Scientist: The target is a PilZ domain-containing protein from Spirochaetota, possibly just one domain of it: MNTQDLRKEYRIPANELPPEYTRFTILLGHEHEAEVQTADLSLGGFGFITDRTLDDFIQGSRLVLYPLGRDQPLYGIVVHAATTDKGTRVGVQLQELGGYQEYRTAIQKILQHIDRTNQS

The starting design is a 93-residue minibinder: MPISQKELVQKALAEAFLEESPEAQELARFLSRLADDMEEGDERGELDLDAPFDEERFWAAVDARDPEVRRRRRTDRRLMRAVRRLYRRLARR

A model of the two together, with the target as the first chain:
């Protein structure tokens, strides 16, 4: 299965990401900011780990994500969350709002690079 | 200190998105298009997103750049009422 067939669903682990994608600030509701550590990301999704409680990340909850070095935020909806030994792991479906097109372009380039190295 | 155009645009979109209603979803999509228009204008030197919000200059700049937004501003009174109410409320800070 090549990576182009999985581009929307393939999740790039944090250790394969440029430094600007390894941490994000999130806004939960209107008042709560937190820094989170990227677990993985894909064209349509963002996964992170946080010290915050599972109760803050009910499925369907909306949050705003502030990427390092980008001007426009990303906008997401929680699709799953679970307690792990590293903290609360949260999966977010990104919306086509704000900085999404710039994000999508950046992830496509990373996926193309991964595809090239896998073909060698 | 008065709210900058950048801060206003980002706060308005975040507020609309965080509301969980179909009306807010439509508002968020429109606000997102406005944000793209303003970012592009700033990149071209036609706007200064760090400048304080000036409603008349803001709408003049958007109308000049984006005919589809200009057309929708004329035809969708309910949407525009919501946008203006939100921007004015946030700009009072």
């Amino acid at each position: 299965m090549n990576t182009q067939d999985l581009r929307k669903e393939y999740r790039i682990p944090a250790n394969e990401l440029p430094p600007e994608y390894t941490r994000f600030t999130i806004l939960l509701g209107h008042e709560h900011e937190a820094e989170v550590q990227t677990a993985d990301l894909s064209l349509g999704g963002f996964g992170f780990i946080t010290d915050r409680t599972l109760d803050d990340f009910i499925q369907g909850s909306r949050l705003v994500l502030y990427p390092l070095g980008r001007d426009q935020p990303l906008y997401g909806i929680v699709v799953h969350a679970a307690t792990t030994d590293k903290g609360t792991r949260v999966g977010v479906q990104l919306q086509e709002l704000g900085g999404y097109q710039e994000y999508r372009t950046a992830i496509q380039k990373i996926l193309q690079h991964i595809d090239r190295t896998n073909q060698s | 200190m008065p709210i900058s155009q950048k801060e206003l645009v980002q706060k308005a979109l975040a507020e609309a998105f965080l509301e969980e209603s179909p009306e807010a979803q439509e508002l968020a999509r429109f606000l997102s298009r406005l944000a793209d228009d303003m970012e592009e204008g700033d990149e071209r030197g036609e706007l200064d997103l760090d400048a304080p919000f000036d409603e008349e200059r803001f709408w003049a700049a958007v109308d000049a750049r984006d005919p589809e937004v200009r057309r929708r501003r004329r035809t969708d009174r309910r949407l525009m009422r919501a946008v203006r109410r939100l921007y004015r409320r946030l700009a009072r800070r």

Where do they meet?

Colleague: The site is mostly on the target's strands, including L27, G29, R62 to V64, Y75 and G76, along with loop residues such as Q72, P73, L97 and G98. The binder faces it with its first two helices. All the structures and binding outcomes here come from a prediction model, not from measurement.

Scientist: Start with F17Y. In the binder's first helix, F17 lies against the target's R62, Y75, G76, Q95 and L97, and its backbone hydrogen-bonds to R62.

Colleague: The mutant is a poorer predicted binder than the parent sequence, meaning the best design so far. Tyrosine keeps those neighbors and gains a hydrogen bond to the target's G76 backbone, but loses the one to R62. Burying a polar hydroxyl may cost more than its new bond repays.

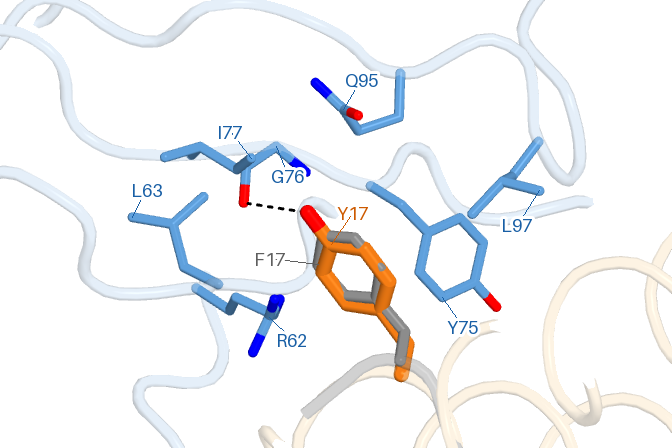
F17Y is shown with target residues including R62, Y75, G76 and L97, with the old side chain gray, the new one orange and the target's residues blue. Each close-up shows one of several predicted models, with close polar atoms joined by dashes; the text goes by what most predictions agree on, which may be fewer bonds.

Scientist: What about L13E/S32G? L13, in helix 1, rests on the target's Y75. S32, in helix 2, touches the target's L97 and hydrogen-bonds to its G98 backbone.

Colleague: That scores far below the parent sequence, and the binder cannot be placed with confidence. Glutamate brings charge to an aromatic face, while glycine removes a hydroxyl and can loosen a helix. Either could be responsible.

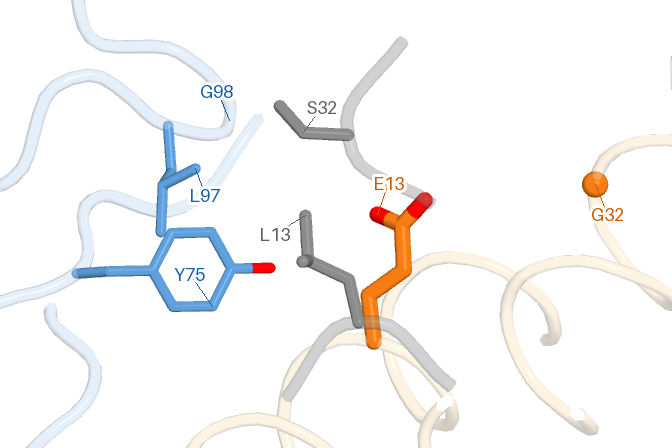
L13E/S32G is shown with the target's Y75, L97 and G98.

Scientist: Q5Y/L13A also changes the leucine against the target's Y75, plus a helix 1 glutamine with no stable target contact.

Colleague: It is computed to be very unfavorable. Y5 finds no lasting partner, A13 only grazes Y75, and the binder's S32 loses contact with the target's L97. Reduced nonpolar packing seems the likelier cause, though the changes aren't separated.

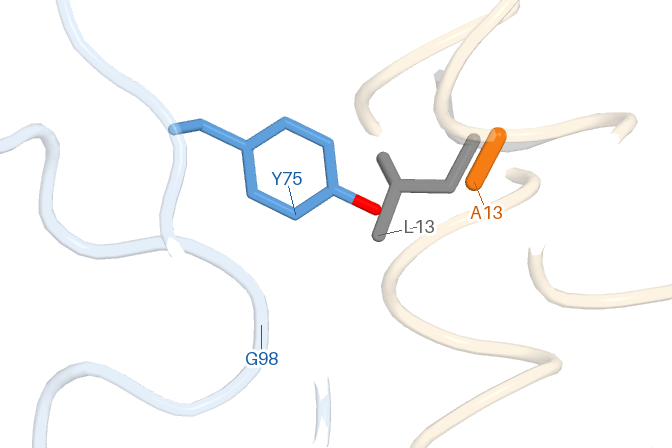
L13A is shown with the target's Y75 and G98.

Scientist: And F17H, at the ring lying among the target's R62, Y75, G76, Q95 and L97?

Colleague: This mutant is a much poorer predicted binder. Histidine hydrogen-bonds to the target's backbone at L63 and G76, but no longer reaches Q95 or L97. The hydrogen bond to the target's Q72 also passes from the binder's D36 to E39. As with tyrosine, polar bonds seem a poor substitute for a fully nonpolar ring.

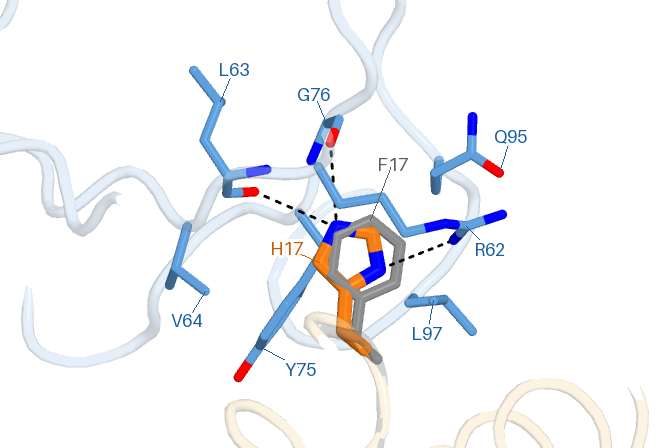
F17H is shown with target residues including R62, L63, Y75, G76, Q95 and L97.

Scientist: How does L13M/E39A fare? L13 meets the target's Y75, and E39, in helix 2, leans against its Q72.

Colleague: It scores far below the parent sequence. Methionine still meets Y75, but A39 has no steady partner, and the binder's S32 again slips off the target's L97. The flexible methionine may seat the helices less well, or the lost Q72 contact may matter.

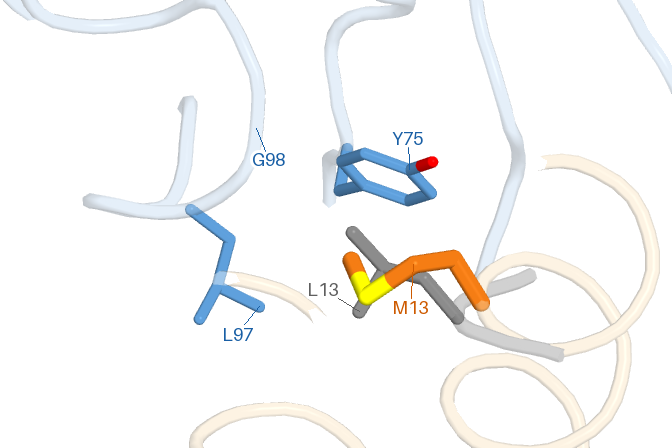
L13M is shown with the target's Y75, L97 and G98.

Scientist: R29P/A35S is in helix 2, where R29 brushes the target's L97 and A35 brushes its Q72.

Colleague: The computed effect is about neutral, so the parent sequence stays. P29 remains at the fringe of L97, and S35 hydrogen-bonds to Q72. Proline usually strains a helix, so either both changes matter little or their effects cancel.

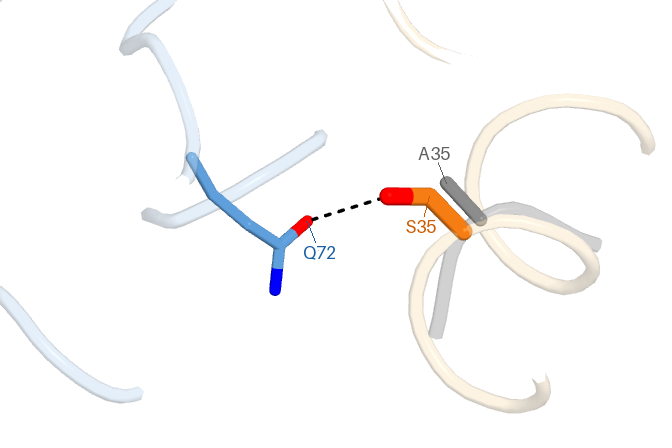
A35S is shown with the target's Q72.

Scientist: K6N replaces a helix 1 lysine that has no consistent contact with the target.

Colleague: It scores about level with the parent sequence and isn't kept. N6 has no steady contact either. The binder's Q10 leaves the target's P73 and hydrogen-bonds to Q72, as does the binder's E39, which also nears the target's like-charged E102. These small shifts may offset one another.

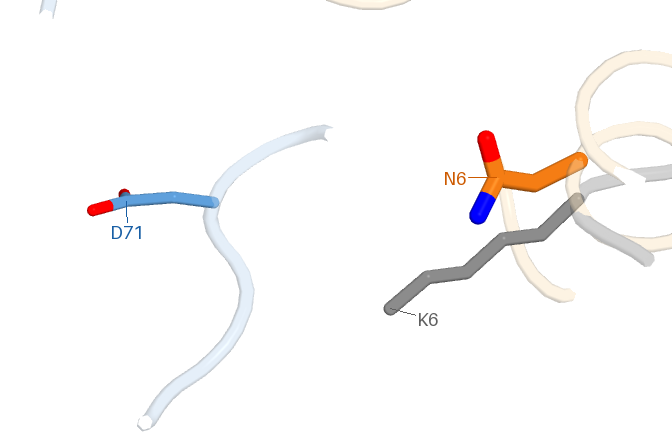
K6N is shown with the target's D71.

Scientist: Take E15S/L18A, in helix 1. E15 only skims the target's H30, while L18 nestles among its L27, G29, H30 and R62 to V64.

Colleague: The pair is computed to be unfavorable. S15 still skims H30, and A18 retains just light contact with H30 and R62. The binder's E20 gains a salt bridge to the target's R62, evidently not enough to compensate. The vacated nonpolar patch is the likely cost, although L18A isn't isolated.

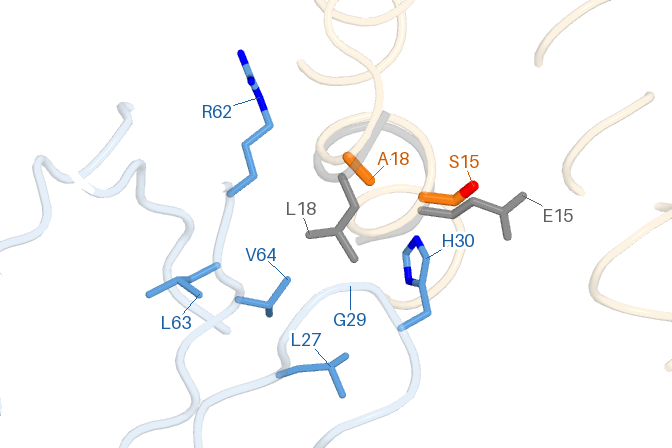
E15S/L18A is shown with the target's L27, G29, H30, R62, L63 and V64.

Scientist: What does L13Y do, exchanging the leucine on the target's Y75 for an aromatic ring?

Colleague: It makes a much poorer predicted binder, with no reliable placement on the target. That leaves no contacts to interpret, but tyrosine may be too bulky for the space.

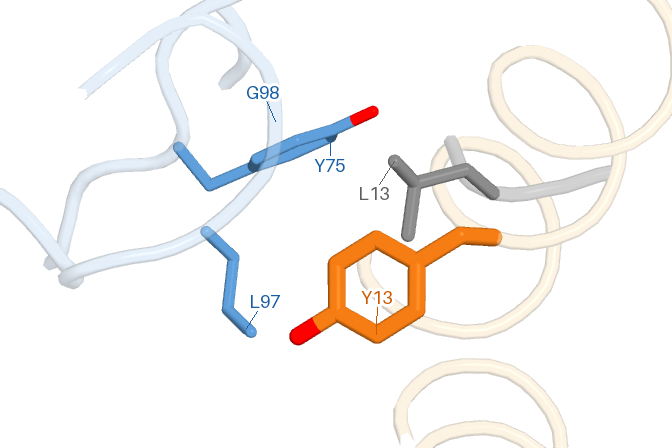
L13Y is shown with the target's Y75, L97 and G98.

Scientist: And L13I, an isomer of that leucine beside the target's Y75?

Colleague: It scores below the parent sequence. Isoleucine still lies against Y75, while the binder's D36 loses its hydrogen bond to the target's Q72. Branching nearer the backbone probably alters the fit, which suggests that shape matters here as well as hydrophobicity.

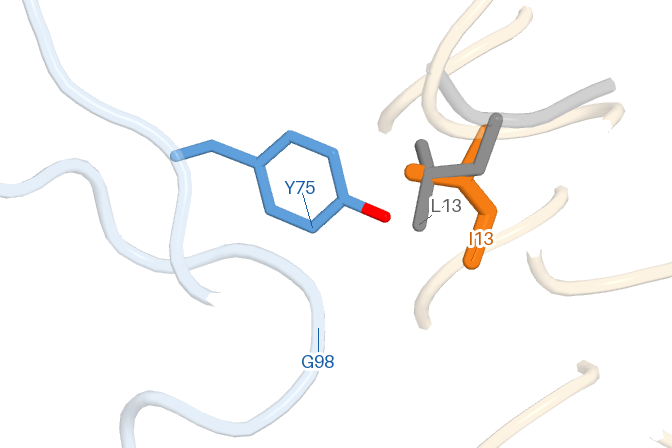
L13I is shown with the target's Y75 and G98.

Scientist: A14F changes a helix 1 alanine that lightly touches the target's V64 and Y75.

Colleague: That is computed to be strongly unfavorable. The ring reaches the target's L27, G29, H30 and V64, and the binder's E20 forms a salt bridge with R62, but the binder's L18 loses V64. Phenylalanine apparently crowds a patch that leucine already occupies.

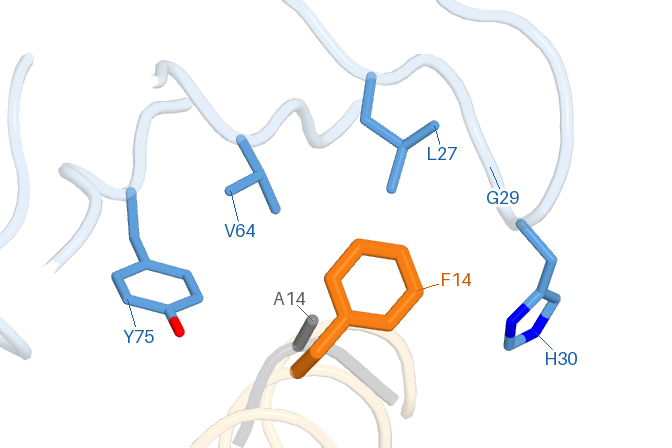
A14F is shown with the target's L27, G29, H30, V64 and Y75.

Scientist: What happens with L13K, where the leucine meets the target's Y75?

Colleague: The mutant scores far below the parent sequence, and its position on the target is uncertain. Lysine can interact well with aromatic rings, but its charge and flexibility probably suit this spot less than a compact nonpolar side chain does.

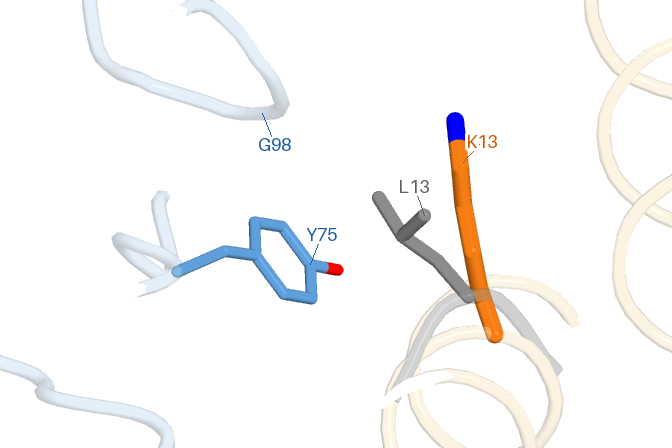
L13K is shown with the target's Y75 and G98.

Scientist: Consider K6R/E20D. K6 has no stable target contact, and E20, in the loop after helix 1, just brushes the target's G60 and R62.

Colleague: This is a better predicted binder and becomes the parent sequence. D20 forms a salt bridge with the target's R62, and the binder's Q25 hydrogen-bonds to that arginine, while F17's backbone lets go of it. R6 lies near the target's R70, a like charge. The shorter acid may hold R62 in a useful position, but neither change can be credited alone.

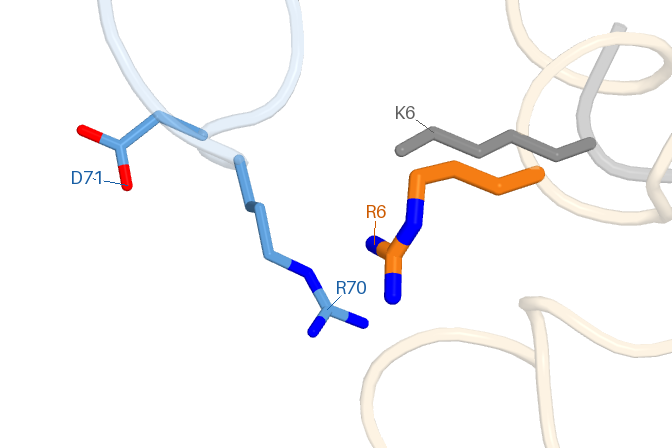
K6R is shown with the target's R70 and D71.

Scientist: On that background, what about D36N? D36, in helix 2, hydrogen-bonds to the target's Q72.

Colleague: It scores above the parent sequence and is carried forward too. N36 keeps the same hydrogen bond, so the contacts don't explain the gain. Removing a negative charge may help, since the target has acidic D71 and E102 in this region.

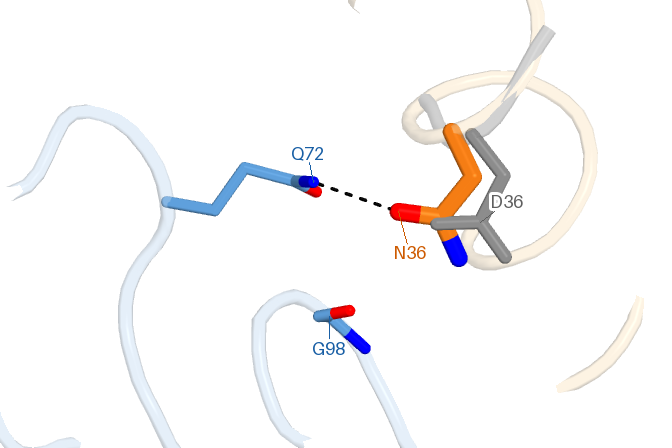
D36N is shown with the target's Q72 and G98.

Scientist: F17H/N36T changes both the ring among the target's R62, Y75, G76, Q95 and L97 and the asparagine bonded to its Q72.

Colleague: The combination is a poorer predicted binder. H17 hydrogen-bonds to R62 and to the backbone of L63 and G76, but again gives up Q95 and L97. T36, perhaps too short, makes no steady contact. Histidine's earlier result makes it a suspect, though threonine may contribute.

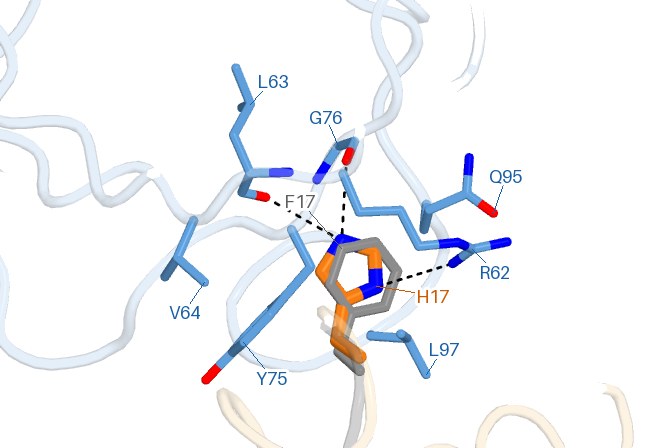
F17H is shown with target residues including R62, L63, Y75, G76, Q95 and L97.

Scientist: And L18N, at the leucine tucked among the target's L27, G29 and R62 to V64?

Colleague: It is computed to be very unfavorable. Asparagine only grazes R62. The binder's F17 backbone regains its hydrogen bond to that arginine and D20 presses against it, while Q25 loses its bond. Together with the alanine mutant, this suggests the patch needs a sizeable nonpolar side chain.

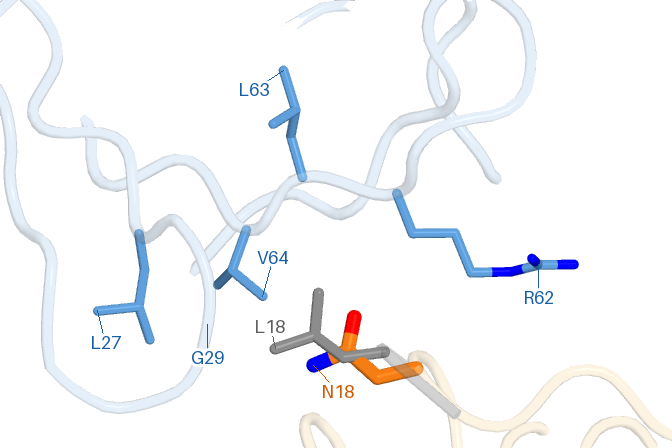
L18N is shown with the target's L27, G29, R62, L63 and V64.

Scientist: Which design comes out best overall?

Colleague: K6R/E20D/D36N, a far better predicted binder than the start: MPISQRELVQKALAEAFLEDSPEAQELARFLSRLANDMEEGDERGELDLDAPFDEERFWAAVDARDPEVRRRRRTDRRLMRAVRRLYRRLARR

Its interface is predicted with confidence. In this structure the binder's R6 forms a salt bridge with the target's D71, and Q10 hydrogen-bonds to D71's backbone.

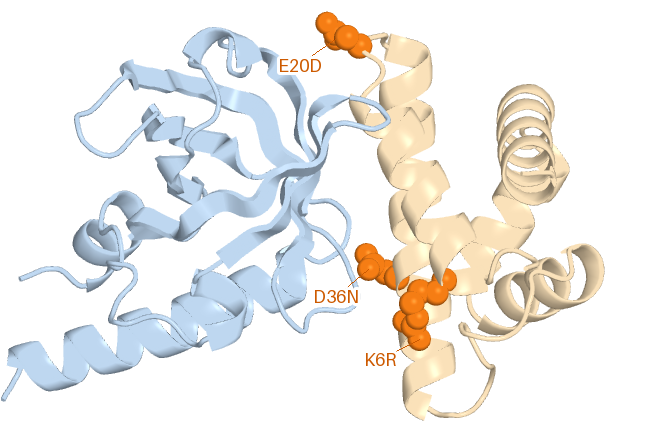
The final complex is shown with the target pale blue, the binder pale orange and the side chains that differ from the start as orange spheres.

Scientist: So what does this target want from a binder?

Colleague: The predictions favor a closely fitted nonpolar center on helix 1: L13 against the target's Y75, F17 spanning R62 to L97, and L18 over L27 and V64, with a small residue at 14. Around that, they favor neutral N36 bonded to the target's Q72 and, as a pair, R6 and D20, which in the final structure meet the target's D71 and R62. The binder's S32 and Q25 add hydrogen bonds, though their individual worth is untested. The predictions argue against charge or a different shape at 13, bulk at 14, polar rings at 17 and a small or polar residue at 18, even when the change brings new contacts.